User: What is the target, and what are we starting from?

Expert: The target is an Smr/MutS family protein from Mesomycoplasma, possibly a single domain of it. The binder is a 121-residue nanobody.

User: Here are the sequences, each numbered sequentially rather than by an antibody scheme.

Target: MNNNWDRKYTIDLHGQNSDDAIIKLSNALFSFSNNENLDELEIIVGKGTGVLKIFIRDFLEKEGHFFIETEERDSFIVLKNNLKW

Starting nanobody: QVQLQESGGGVVGPGGSLRLACAFSGRTSSINIYAWFRQTPGEERDFVAAIGSGNGDTSYGDFVEGRFTITRDNAKNTVNLQMNFLKPEDTADYYCAARRYYTYDDYTEYWGQGTQVTVSS

Predicted starting complex, target first:
């Protein structure tokens, strides 16, 4: 049993166009960065055509976030510099 | 399965340097992230550094202040931590860890047994 509540946060961008997705992502990243109780942000992009995935990856790289892509390749996980494993 | 083994710990004077190595073996191609943590008895574990397996991006805990560098050596199957300008407060057990994220909620976590670093006055 975890000794605290979930330190993970999830947003779901699958099926959204790039303009709407970036707005939602930018808001989530800002909130994530300013919430000391969150360690990981999951960004669900889905498997679709891959256009959204490429766009989100480029955005995260350009912004300088530390992130990984899950093995299923349907989401990104953004990680903070205060990891607790 | 994946196994991690740290080496390179020891005793050094303030301002000195040490290079830690984490040898990994097994089915490591699916590891997303390798990390170093440290722990002093009676305290919570502190994040030191991480390196992503994809593009090799790195992240460091705030206390590192540019003094440590994490790298991956594909030829030796190691993740290394170069530690420079060591201070007494860097004294701790240093642990190598890794995660494989299958999905966000489905991951496996691997830990080494640790290597002691002592910085004495």
């Amino acid at each position: 049993m975890n000794n605290n509540w979930d330190r993970k946060y999830t947003i779901d961008l699958h099926g959204q166009n790039s303009d709407d997705a970036i707005i939602k992502l930018s808001n989530a990243l800002f909130s994530f960065s300013n919430n000391e109780n969150l360690d990981e942000l999951e960004i669900i992009v889905g498997k679709g055509t891959g256009v959204l995935k490429i766009f989100i990856r480029d955005f995260l790289e350009k912004e300088g976030h530390f992130f990984i892509e899950t093995e299923e390749r349907d989401s990104f996980i953004v990680l903070k510099n205060n990891l607790k494993w | 399965q994946v196994q991690l083994q740290e080496s390179g710990g020891g005793v050094v004077g303030p301002g000195g340097s040490l290079r830690l190595a984490c040898a990994f073996s097994g089915r490591t191609s699916s590891i997303n992230i390798y990390a170093w943590f440290r722990q002093t008895p009676g305290e919570e574990r502190d994040f030191v550094a991480a390196i992503g397996s994809g593009n090799g991006d790195t992240s460091y805990g705030d206390f590192v202040e540019g003094r440590f560098t994490i790298t991956r050596d594909n030829a030796k199957n190691t993740v290394n931590l170069q530690m420079n300008f060591l201070k007494p407060e860097d004294t701790a057990d240093y642990y190598c860890a890794a995660r494989r994220y299958y999905t966000y909620d489905d991951y496996t976590e691997y830990w080494g047994q640790g290597t002691q670093v002592t910085v004495s006055s």

Where does it sit?

Expert: It covers target strands bearing Phe66, Ile68 and the acidic Glu40, along with the tail ending in Leu83, Lys84 and Trp85. Its three CDR loops and framework all take part. Every structure and binding verdict here is computed, not measured. Each variant is compared with the template, the best nanobody so far, which is replaced only when a variant improves on it.

User: What does p.Asn32Asp + p.Asp105Asn + p.Asp106Ser do?

Expert: It is expected to be a stronger binder and becomes the template. In CDR3, neither aspartate had a steady contact. Now Asn105 packs against target Lys8 and hydrogen-bonds to target Glu40, while Ser106 meets target Met1. CDR1 position 32 stays against target Ile68 but loses its hydrogen bond to the Glu69 backbone. Other hydrogen bonds come and go. Removing negative charge near Glu40 plausibly helps, though no mutation is isolated.

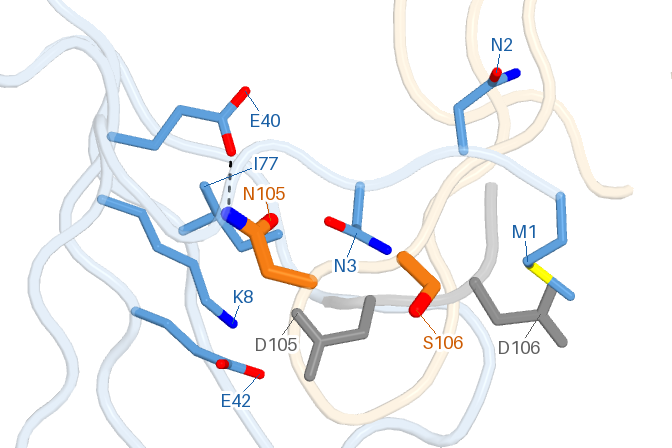
Mutations p.Asp105Asn + p.Asp106Ser near target Met1, Lys8 and Glu40, with old side chains gray, new ones orange and target residues blue. Throughout, dashed lines are the polar contacts of just the one model drawn; the description keeps to bonds found in a majority of the models.

User: How about p.Ala50Pro + p.Arg99Trp?

Expert: A much weaker binder is expected, with no reliable pose. In the template, CDR2's Ala50 touches target Phe66, while CDR3's Arg99 forms a salt bridge with target Glu40 and lies against Trp85. Tryptophan cannot supply that charge, and proline may strain the backbone.

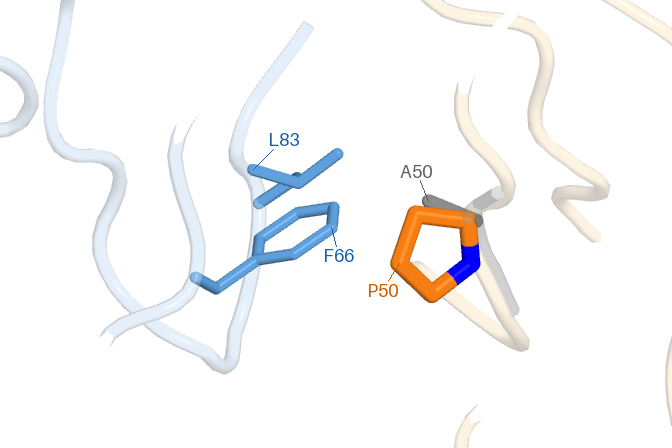
Mutation p.Ala50Pro near target Phe66 and Leu83, laid onto the template's pose.

User: And p.Ile33Lys + p.Ser106Ile?

Expert: This variant is expected to be a far weaker binder, and its placement is uncertain. CDR1's Ile33 normally nestles among target Phe66, Ile68 and Trp85, probably a poor home for a charge. Isoleucine also adds bulk where Ser106 met target Met1.

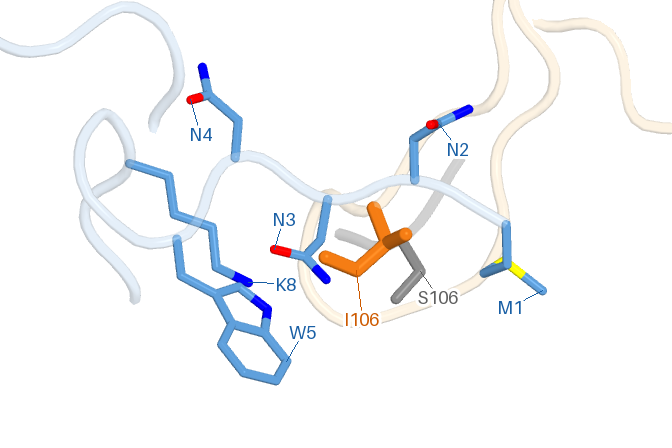
Mutation p.Ser106Ile near target Met1, Asn2 and Lys8, laid onto the template's pose.

User: What happens with p.Asp32Asn + p.Ile33Gln + p.Asn105Ser?

Expert: Expect a much weaker binder, docked differently. Position 32 moves from target Ile68 to Phe66. Gln33 keeps target Trp85 but trades Phe66 and Ile68 for a hydrogen bond to the Leu83 backbone, and Ser105 holds nothing steadily. Asn32 was compatible with the starting pose, so the other mutations are likelier causes.

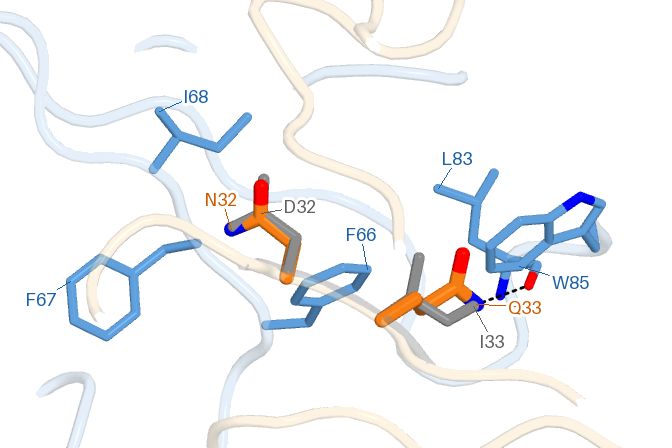
Mutations p.Asp32Asn + p.Ile33Gln near target Phe66, Ile68 and Trp85, with the template laid onto the new pose.

User: What about p.Arg99Ile + p.Tyr104Glu + p.Tyr107Leu, all in CDR3?

Expert: The result is expected to be a far weaker binder, without a dependable pose. Isoleucine cannot pair with target Glu40, and the aromatic rings disappear from Tyr104, whose backbone bonded to target Lys8, and Tyr107, which rested on target Asn2 and Asn3. Any of these could matter.

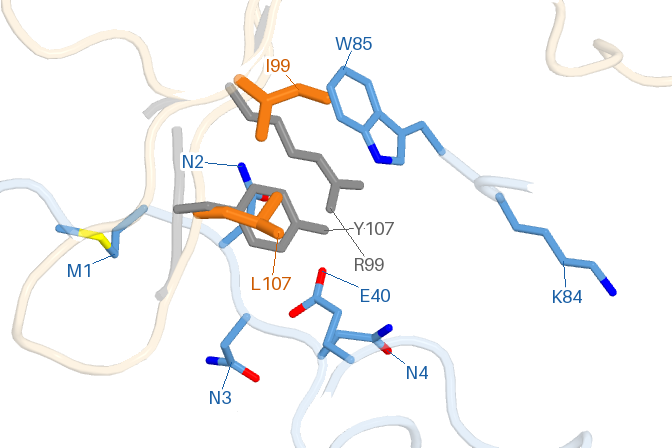
Mutations p.Arg99Ile + p.Tyr107Leu near target Asn2, Glu40 and Trp85, laid onto the template's pose.

User: How does p.Arg99Glu + p.Tyr101Lys + p.Asn105Lys fare?

Expert: It is expected to be a much weaker binder and cannot be placed confidently. All these CDR3 positions engaged target Glu40. Glu99 would probably repel it, and the lysines apparently cannot compensate. Tyr101's ring, which covered target Ile68 and Ile77, is also gone.

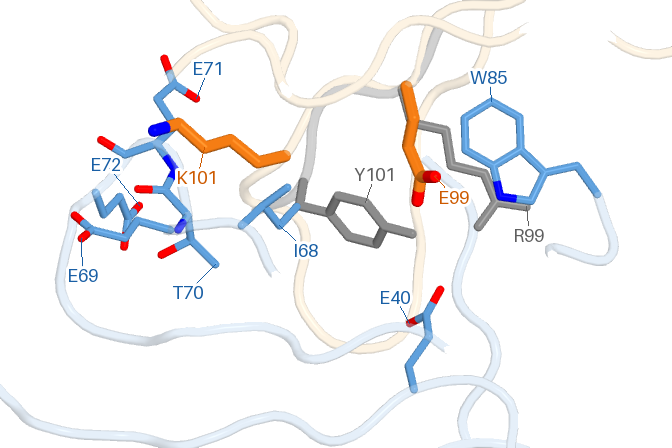
Mutations p.Arg99Glu + p.Tyr101Lys near target Glu40, Ile68 and Trp85, laid onto the template's pose.

User: And p.Ala97Pro alone?

Expert: It is expected to be about as strong a binder as the template, which stays. At the base of CDR3, proline packs against target Trp85 just as alanine does, suggesting that either compact, nonpolar residue serves.

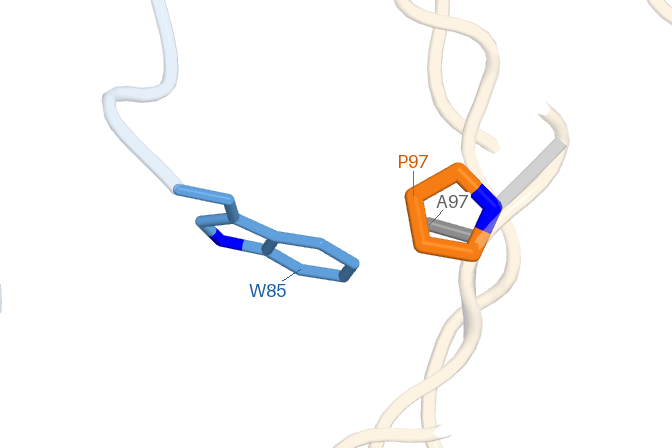
Mutation p.Ala97Pro beside target Trp85.

User: What comes of p.Ala50Pro + p.Thr58Ser + p.Arg99Asp?

Expert: A far weaker binder is expected, and no trustworthy pose emerges. CDR2's Thr58 only grazed target Phe66, so suspicion falls more on the proline replacing Ala50 against that ring, and on an acid replacing target Glu40's salt-bridge partner.

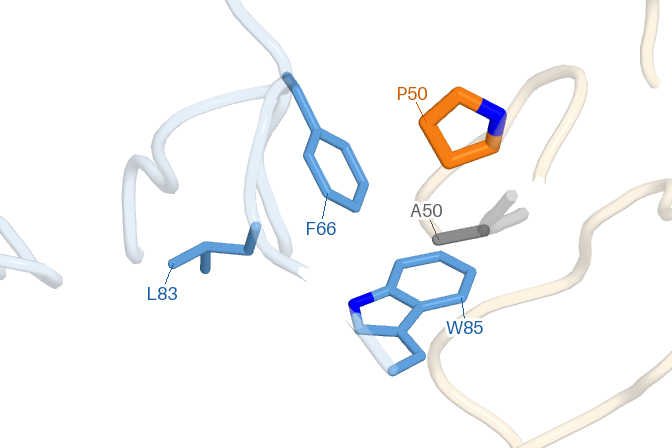
Mutation p.Ala50Pro with target Phe66, Leu83 and Trp85.

User: What about p.Arg99Tyr + p.Tyr107Arg?

Expert: This swap is expected to be a much weaker binder, with its docking unresolved. Overall charge is preserved, but the arginine leaves its place by target Glu40 and the tyrosine its place by target Asn2. Where the charge sits seems to matter.

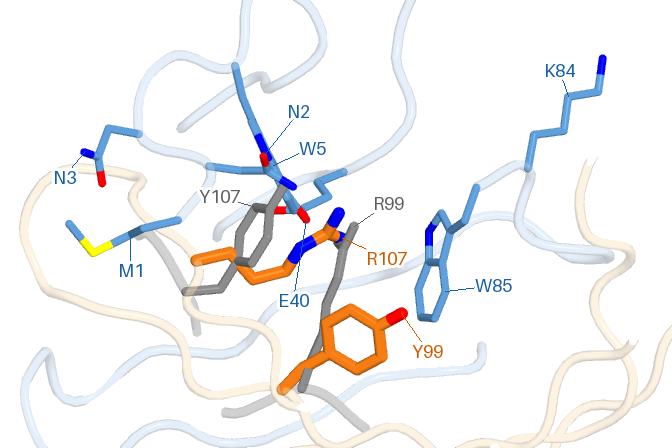
Mutations p.Arg99Tyr + p.Tyr107Arg near target Asn2, Glu40 and Trp85.

User: And p.Thr103Ser + p.Ser106Asn in CDR3?

Expert: The variant is expected to be a weaker binder. Ser103 merely brushes target Glu72, where threonine had no steady partner. Asn106 loses target Met1, as does the binder's Tyr102. The binder's Tyr107 and Asn55 also lose hydrogen bonds to the backbone of target Asn2 and Phe67, respectively. The hold on the target's N-terminus appears to loosen.

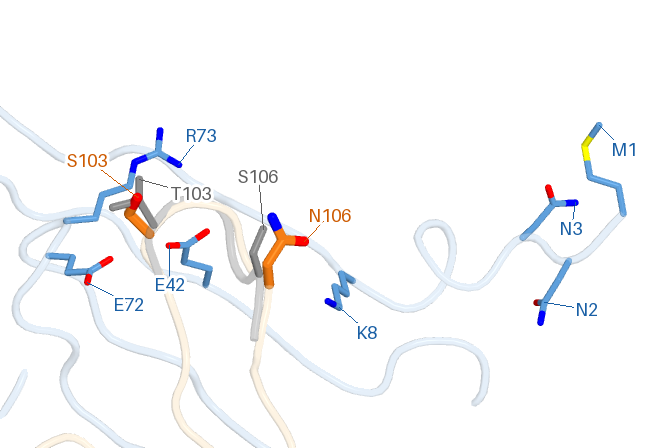
Mutations p.Thr103Ser + p.Ser106Asn near target Met1, Asn2 and Glu72.

User: What does p.Asp32Tyr + p.Gly52Asn + p.Tyr107Asn give?

Expert: It is expected to be a far weaker binder, lacking a convincing pose. A large ring replaces Asp32 beside target Ile68, CDR2's Gly52, which had no steady contact, turns polar, and the ring against target Asn2 and Asn3 goes. Their effects cannot be separated.

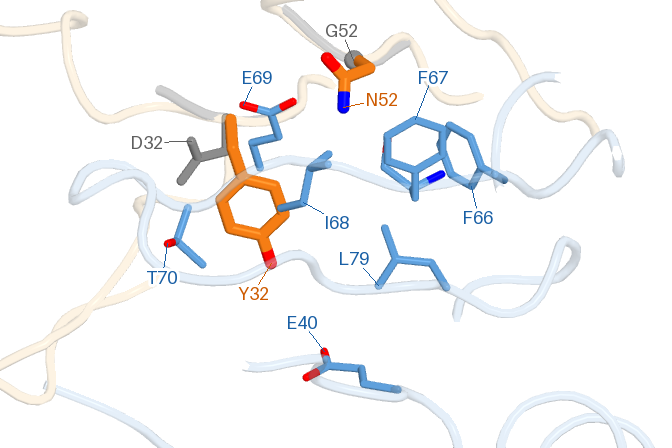
Mutations p.Asp32Tyr + p.Gly52Asn near target Phe66 and Ile68, laid onto the template's pose.

User: How about p.Arg99Asn + p.Tyr101Leu?

Expert: A much weaker binder is expected. Asn99 still touches target Trp85, and Leu101 packs on target Ile68 and Leu79, but neither bonds to Glu40. CDR3 contacts with target Met1 and Lys8 also fall away. Nonpolar packing apparently cannot replace the polar anchoring.

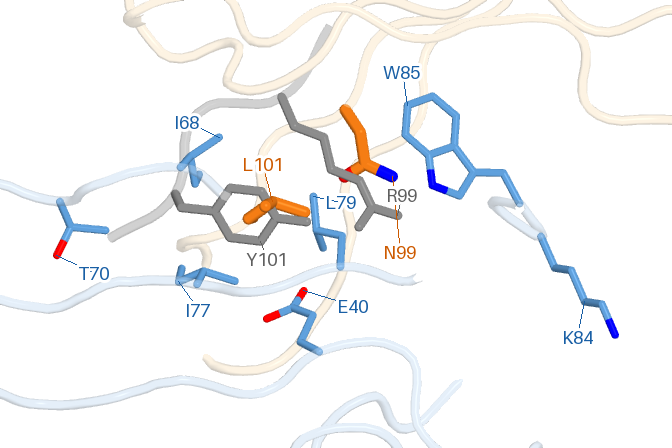
Mutations p.Arg99Asn + p.Tyr101Leu near target Glu40, Ile68, Leu79 and Trp85.

User: What about p.Ile33Asn by itself?

Expert: It is expected to be a far weaker binder, with no credible pose. This isolates Ile33, the binder's contact with target Phe66, Ile68 and Trp85. Asparagine is similar in size but polar, so hydrophobicity is probably what counts, consistent with the lysine and glutamine variants.

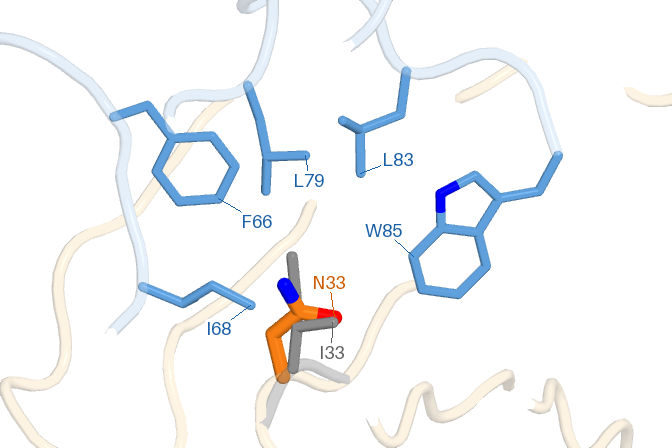
Mutation p.Ile33Asn near target Phe66, Ile68 and Trp85, laid onto the template's pose.

User: And p.Asp32Gly + p.Asn55Thr + p.Arg99Glu?

Expert: Expect a much weaker binder whose position is unclear. Glycine removes the side chain against target Ile68, threonine may not reproduce the hydrogen bond from CDR2's Asn55 to the target's Phe67 backbone, and Glu99 would put like charges together at target Glu40.

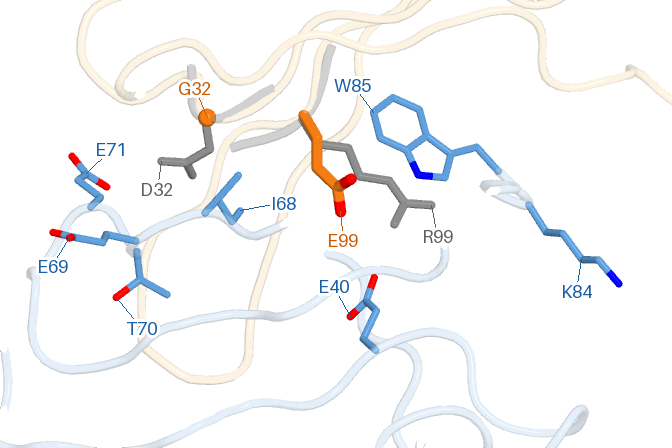
Mutations p.Asp32Gly + p.Arg99Glu near target Glu40, Ile68 and Trp85, laid onto the template's pose.

User: What does p.Asp57Ile + p.Arg100Lys do?

Expert: This variant is expected to be a stronger binder and takes over as the template. In CDR2, Asp57 touched target Phe66, whereas Ile57 reaches Phe67 as well. The binder's Ile33 also gains target Leu79. CDR3 position 100 has no steady contact before or after, so better hydrophobic matching at 57 is the likelier, though unisolated, explanation.

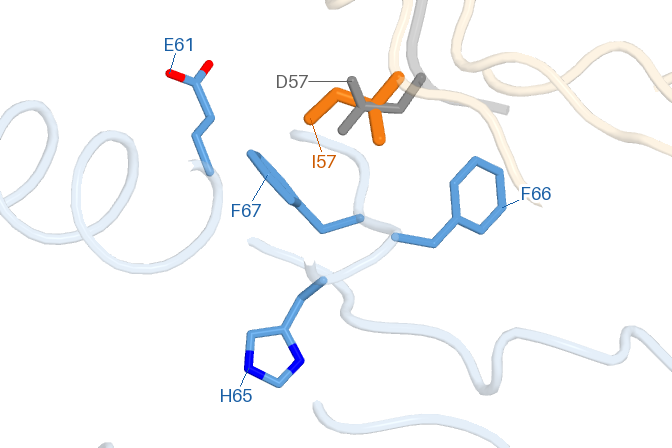
Mutation p.Asp57Ile near target His65, Phe66 and Phe67.

User: How does p.Ser29Asp + p.Ala50Val + p.Thr103Asp compare?

Expert: A weaker binder is expected. Val50 adds target Leu83 to its Phe66 contact, but the binder's Ile33 loses target Leu79, and its Ser59 loses a hydrogen bond to the target's Asn81 backbone. Asp103 keeps threonine's contact with target Arg73 yet sits near the like-charged Glu72. CDR1 position 29 remains unengaged. Repulsion or crowding could be responsible.

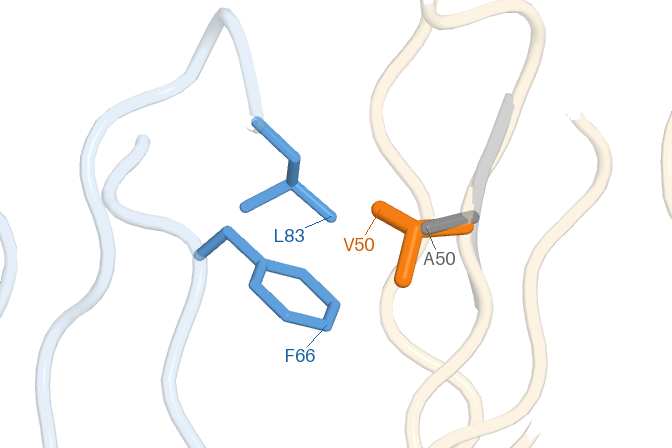
Mutation p.Ala50Val beside target Phe66 and Leu83.

User: And p.Gly52Val?

Expert: It is expected to be a stronger binder, making it the new template. Glycine scarcely reached target Phe66, while valine packs against both Phe66 and Ile68. Filling that gap with a nonpolar side chain seems to outweigh the contacts lost by the binder's Ile33, Ala50 and Thr103, with target Leu79, Phe66 and Arg73 respectively.

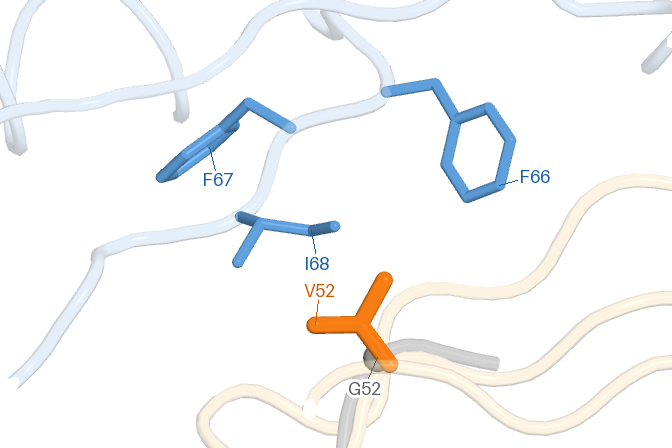
Mutation p.Gly52Val beside target Phe66, Phe67 and Ile68.

User: What about p.Asp32Met + p.Asn55Leu?

Expert: The pair is expected to make a much weaker binder, with no settled pose. Leucine's side chain cannot hydrogen-bond to the target's Phe67 backbone as Asn55 does, and methionine lengthens the residue against target Ile68. Extra hydrophobicity apparently does not suit every position around this patch.

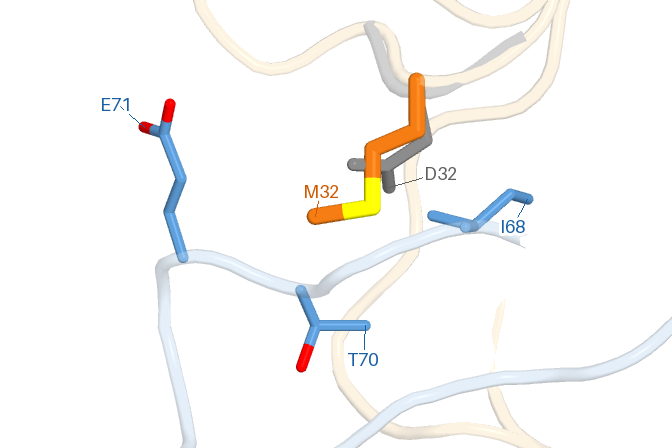
Mutation p.Asp32Met near target Ile68, Thr70 and Glu71, laid onto the template's pose.

User: Which design is best overall?

Expert: The template carrying p.Asn32Asp + p.Gly52Val + p.Asp57Ile + p.Arg100Lys + p.Asp105Asn + p.Asp106Ser is expected to be a far stronger binder than the start, and its interface is confidently predicted.

Its sequence is: QVQLQESGGGVVGPGGSLRLACAFSGRTSSIDIYAWFRQTPGEERDFVAAIVSGNGITSYGDFVEGRFTITRDNAKNTVNLQMNFLKPEDTADYYCAARKYYTYNSYTEYWGQGTQVTVSS

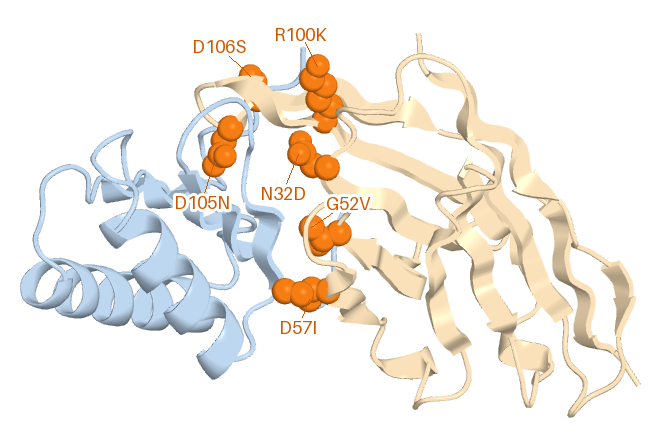
The whole final complex, with the target pale blue, the binder pale orange and side chains that differ from the start as orange spheres.

User: What does this target want from a binder?

Expert: The predictions favor nonpolar side chains over target Phe66, Phe67 and Ile68, supplied by the binder's Ile33, Val52 and Ile57. The evidence is cleanest for 33 and 52, each changed alone. Target Trp85 is enclosed by the binder's Ile33, Ala35, Phe37, Ala97, Arg99 and Trp111.

At target Glu40, they favor Arg99 for its charge and Tyr101 for its hydrogen bond and ring. Every variant replacing Arg99 is expected to be a far weaker binder, although each carries other mutations. More tentatively, they favor small polar residues at binder positions 32 and 55, and Asn105, Ser106 and Tyr107 along the target's N-terminal stretch.

They argue against polar residues at 33, losing the positive charge at 99, and placing acids beside target Glu40 or Glu72.